The nanobody covered a surface of GldH, a gliding motility lipoprotein from Cytophagales, that was built mostly from β-strands and a short connecting loop, with hydrophobic side chains lying among charged ones. All structures and binding outcomes described here were computed predictions, not measurements.

Target sequence: MNNKQKLVKFLKKSLTISSMLVLSVWVLSCDSNAIFKSYEDLKETNWYVKNIPSFTFEVKDETVPYNIYLLIRNASQYPYNNLYVTRYIYGPDGKQISNRLEEVTLFDPKTGKPLGEGLGDIWDHKVLSTRNYMFPKKGKYTIKLKQYMRQDPLPYVMSVGVSVEKPLPPKQ

Starting nanobody: QLQLVESGGGLVQAGGSMRLSCAASGSIIGYTMGWHRQAPGKQRELVAAILGGVITYDDSVKGRFTISRDNTKNTVYLQMNSLKVEDTAVYYCARREPFGSGKVYWGQGTQVTVSS

Residues were numbered sequentially along each chain, not by an antibody scheme. At the start, the binder's CDR1 and framework met target L119, CDR2 lay across target I122, M158 and the G120–D121 loop, and CDR3 reached the strands bearing target Y39, R73 and D124. Each round applied its substitutions to the best design so far.

Round 1 combined T32V in CDR1 with T56S in CDR2. T32 had rested against target L119 and I122, while T56 had lain on target G120 and D121, hydrogen bonding to the aspartate's backbone and side chain. The variant was a better predicted binder, and both substitutions were carried forward. The new residues kept those contacts, and binder L46 now reached L119. Valine plausibly suited its hydrophobic neighbours better than threonine, although neither change was tested alone.

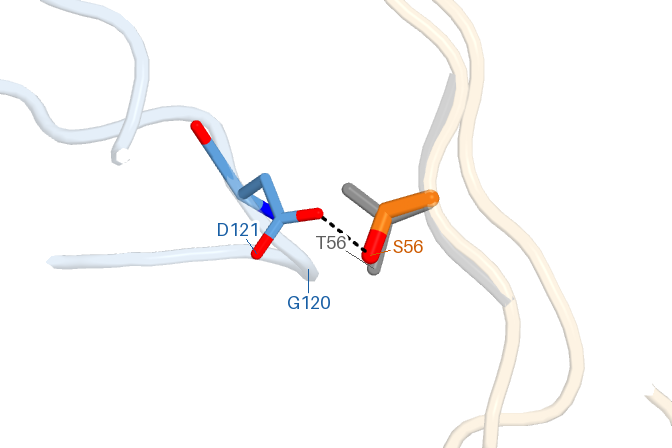
T56S beside target G120 and D121, with the old binder laid onto the new pose, the old side chain gray, the new one orange and target residues blue. Dashes in these pictures mark polar contacts in a single prediction; some don't hold up in repeat predictions, and the text doesn't count them.

Round 2 paired the reversal S56T, at the target's G120–D121 loop, with G100E in CDR3, where glycine had grazed target E117. It scored about level with the best design so far and was not kept. T56 made the same contacts as serine, E100 formed a salt bridge with target K37, and binder S101 and G102 gained hydrogen bonds to E117. The cost of removing water from these polar groups may have offset their new bonds.

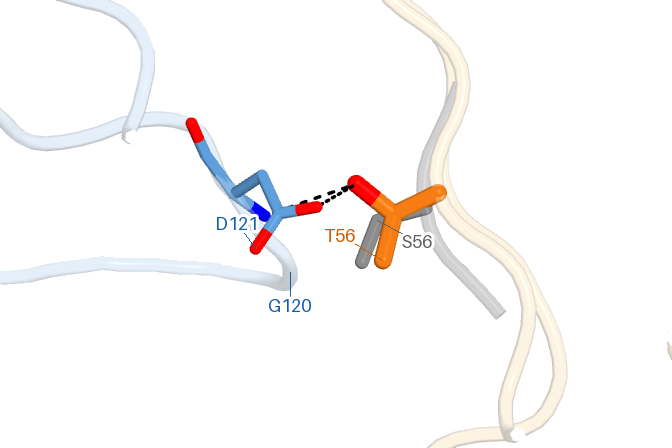
S56T beside target G120 and D121.

Round 3 introduced S56H and G102D. S56 had hydrogen bonded to target D121, and G102 had brushed target E117. By the model, this variant was far less likely to bind, and it could not be placed reliably on the target. Histidine may have crowded the loop, or aspartate may have been repelled by E117.

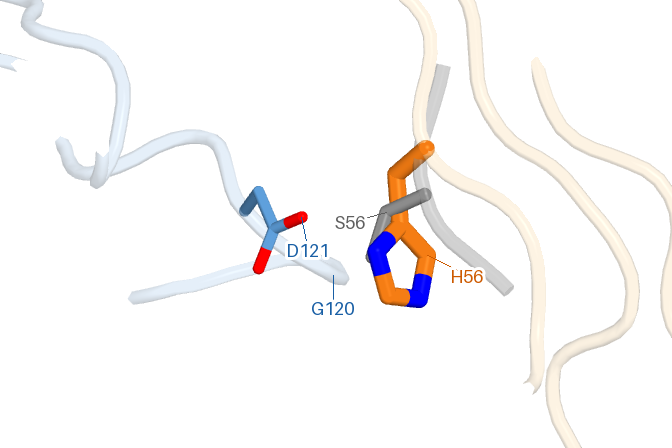
S56H with target G120 and D121.

Round 4 made one substitution in CDR3, F99L. The phenylalanine had nestled among target Y39, L71, I72, R73, D124 and H125, with its backbone hydrogen bonded to K37 and D124. The result was a far poorer predicted binder with no dependable pose. Leucine is hydrophobic too, but its smaller, branched side chain probably could not fill the space of a flat ring.

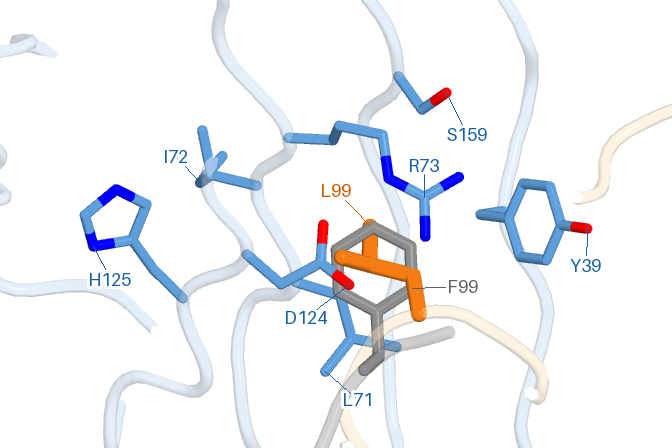
F99L among target Y39, L71, I72, R73, D124 and H125.

In round 5, G30E replaced a CDR1 glycine that lightly touched target Y39 and R73, and A49L replaced a CDR2 alanine set against target L119. The pair scored far below the best design so far. No trustworthy complex emerged to show why, but both substitutions added bulk where there may have been little room.

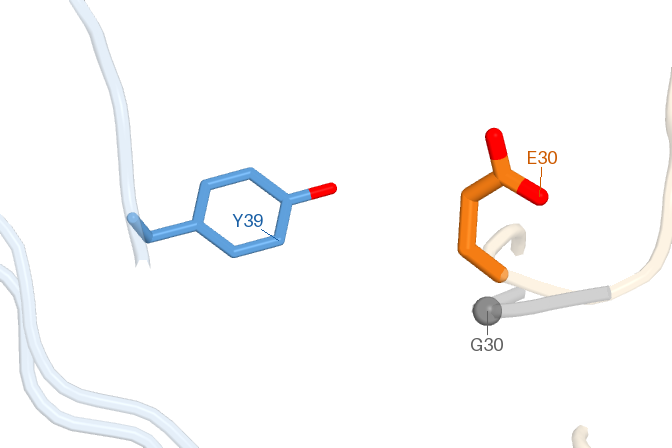
G30E near target Y39.

Round 6 tried V32L and A49H. Both old residues had contacted target L119, and V32 had also met I122. This design was less likely to bind, by the model. Its pose shifted, leaving L32 on L119 alone and H49 scarcely touching it. Binder L46 lost L119, and binder L51 lost target R73 and M158, although binder G30 gained a backbone hydrogen bond to R73 and V54 reached L119. The larger side chains seemed to have pushed the nanobody out of its close fit.

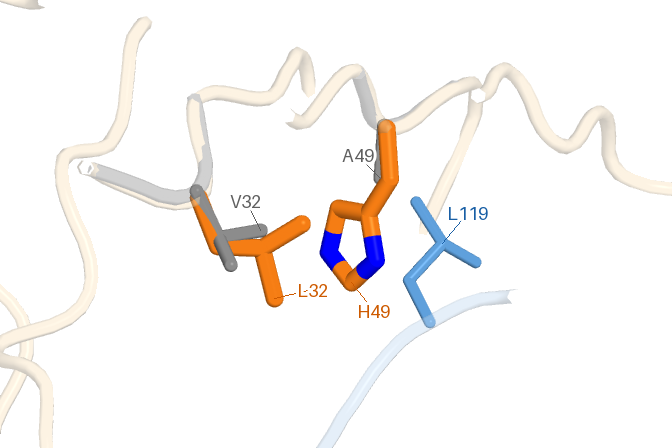
V32L and A49H around target L119, with the old binder laid onto the new pose.

Round 7 combined V32I, at the contact with target L119 and I122, with I50V, at a CDR2 residue that only skimmed I122. The variant was a poorer predicted binder. Both positions kept the same partners, so the contacts did not explain the decline.

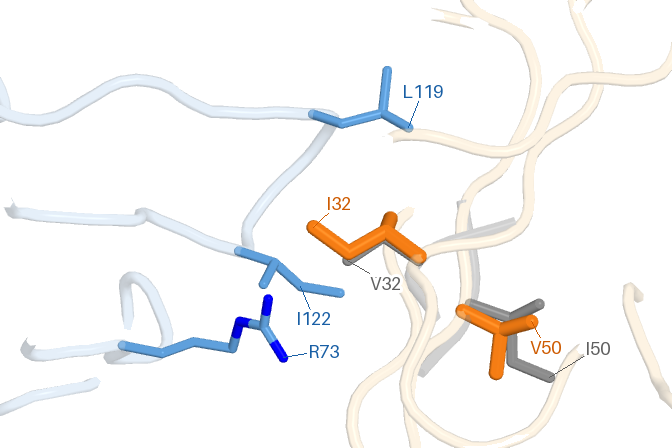
V32I and I50V with target R73, L119 and I122.

Round 8 brought together V32G and F99M, replacing the valine on target L119 and I122 and the ring beside target Y39 and R73. The design scored far below the best so far, and its placement was uncertain. Glycine removed a hydrophobic side chain and methionine exchanged a rigid ring for a flexible chain, so either could have been responsible.

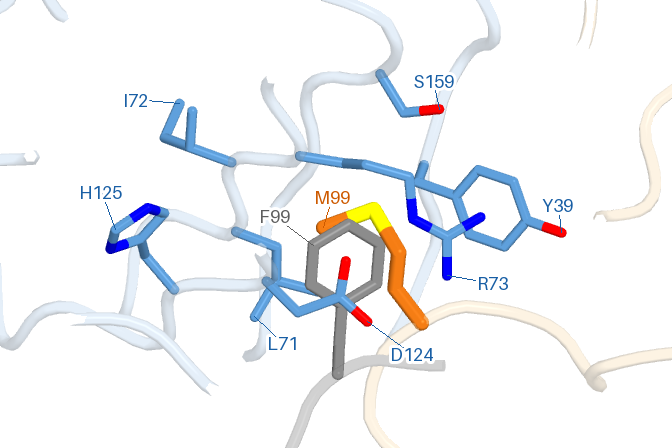
F99M among target Y39, L71, I72, R73, D124 and H125.

Round 9 tested F99Y alone, adding a hydroxyl to the ring that sat against target Y39, L71, I72 and their neighbours. The model rated binding far less likely and found no convincing pose. The site may have offered neither space nor a hydrogen-bonding partner for the hydroxyl. Together with F99L, this suggested that being hydrophobic or aromatic was not enough.

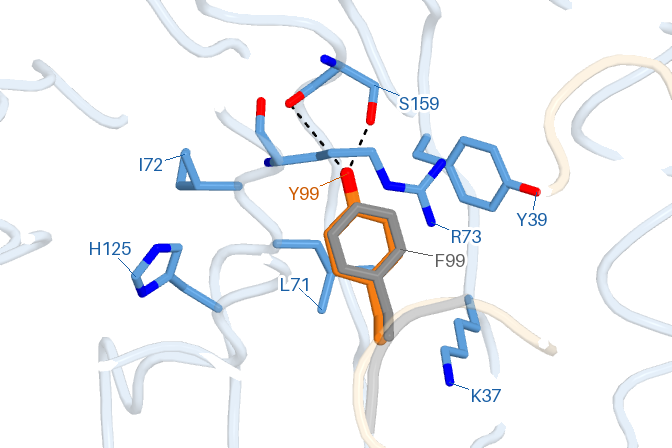
F99Y with target K37, Y39, L71, I72, R73 and H125.

Round 10 made the CDR3 substitution R96K. Arginine had leaned on target L119 and hydrogen bonded to the backbone of G118. The lysine variant scored above the round 1 design and replaced it as the best so far. K96 lay along target E117, G118 and L119 and formed a salt bridge with D124, while the backbone of binder G102 gained a hydrogen bond to E117. Since both residues are positive, the gain probably came from how the slimmer lysine positioned its charge.

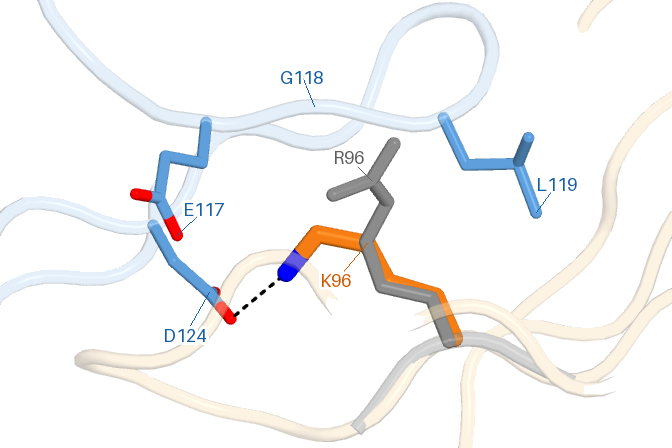
R96K with target E117, G118, L119 and D124.

In round 11, G102F replaced the glycine whose backbone now bonded to target E117. A poorer predicted binder resulted. F102 lost the hydrogen bond and made only glancing contact with E117, perhaps because the loop needed glycine's flexibility to present its backbone there.

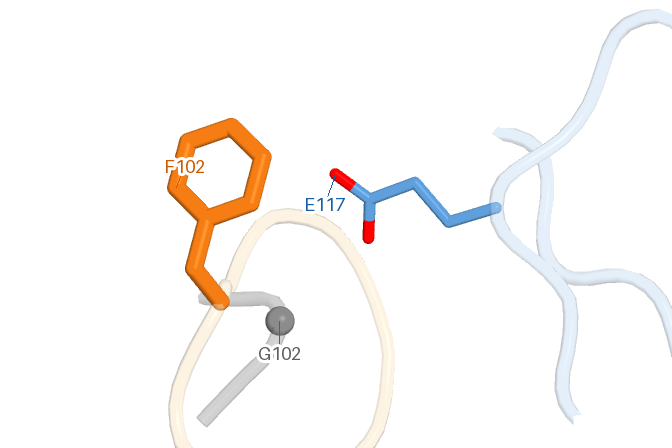
G102F near target E117, with the old binder laid onto the new pose.

Round 12 paired V54S in CDR2 with S101D in CDR3. V54 had pressed against target A75, I122 and M158, whereas S101 had hardly touched E117. The variant fell far below the best design so far. S54 had no stable contact, and D101 merely grazed target E117 and K126. Elsewhere, binder V32 lost target I122, S56 lost its hydrogen bond to D121, and K96 lost G118. Removing a hydrophobic contact may have loosened the interface, though an added negative charge near E117 could also have contributed.

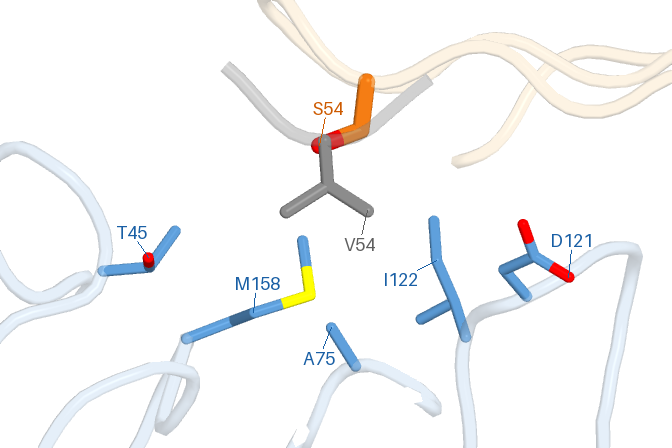
V54S with target T45, A75, D121, I122 and M158.

Round 13 altered CDR3 with P98M and S101N. Proline had rested on target Y39, and serine had been at the fringe of target E117. By the model, the variant was far less likely to bind, and no reliable complex was obtained. Losing proline's rigidity might have unsettled the neighbouring F99, but the two substitutions were not separated.

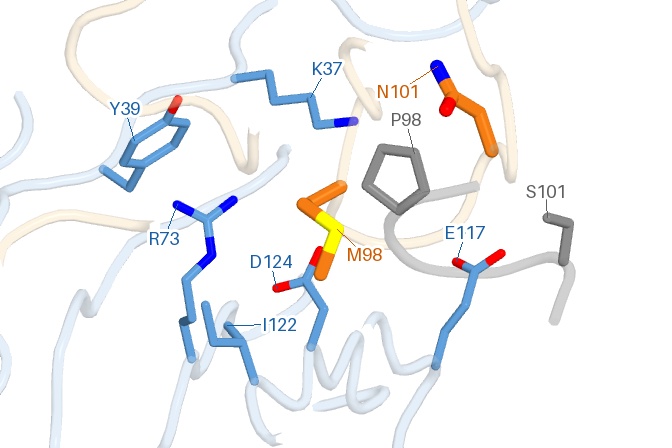
P98M and S101N with target K37, Y39, R73, E117, I122 and D124.

Round 14 combined G52A and S56T in CDR2. G52 had no consistent target contact, while S56 lay on target G120 and D121 and by now hydrogen bonded only to the aspartate's side chain. This was a better predicted binder, and both substitutions were kept. T56 restored the bond to the D121 backbone, and A52 still made no steady contact. The recovered bond could have helped, as could a stiffening of the loop by alanine. S56T had brought no net gain alongside G100E in round 2, which gave further reason not to credit it alone.

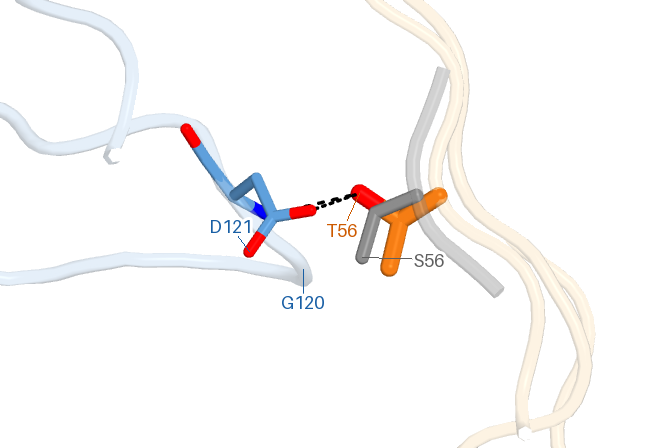
S56T against target G120 and D121.

Round 15 tried P98A with F99Y. P98 had touched target Y39, and F99 had fitted against Y39, L71, I72, R73 and D124. The design scored far below the best so far and had no credible pose. Tyrosine alone had fared similarly, and replacing the adjacent proline did not rescue it.

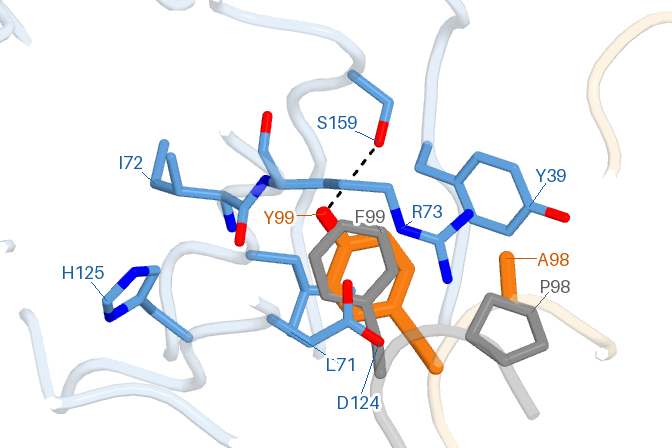
F99Y and P98A among target Y39, L71, I72, R73, D124 and H125.

The best design overall came from round 14 and was a far better predicted binder than the start, with a confidently modelled interface. It carried T32V, G52A and R96K, with position 56 returned to threonine.

Final nanobody: QLQLVESGGGLVQAGGSMRLSCAASGSIIGYVMGWHRQAPGKQRELVAAILAGVITYDDSVKGRFTISRDNTKNTVYLQMNSLKVEDTAVYYCARKEPFGSGKVYWGQGTQVTVSS

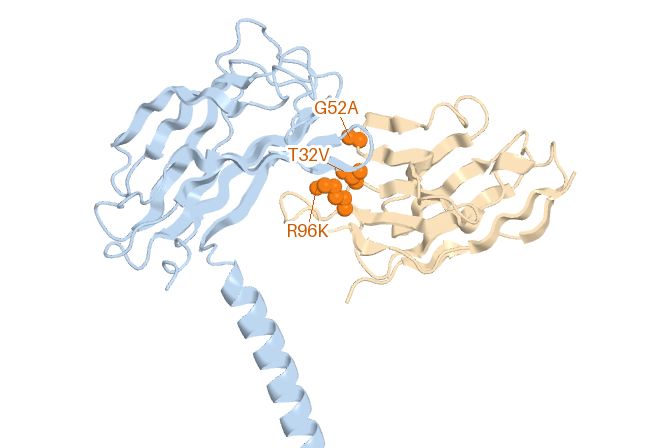
The whole final complex, with the target pale blue, the binder pale orange and side chains that differ from the start as orange spheres.

For this target, the predictions favored a binder with phenylalanine at position 99, fitted among target Y39, L71, I72 and R73, and lysine at 96, paired with target D124. They also favored compact hydrophobic contacts, with binder V32 and A49 joining H36 around target L119, and binder L51 and V54 covering target I122 and M158. Position 56 suited a small hydroxyl side chain that could bond to target D121, and the best design combined threonine there with alanine at 52. It also kept binder P98 against target Y39 and glycine at 102 for a backbone bond to target E117.

The predictions disfavored every replacement tried for F99, even tyrosine, as well as a bulky ring at 102. Less certainly, because the evidence came from paired substitutions, they argued against larger residues at 30, 32 and 49, histidine at 56, a polar residue at 54, loss of P98, and aspartate at 101 or 102 near target E117.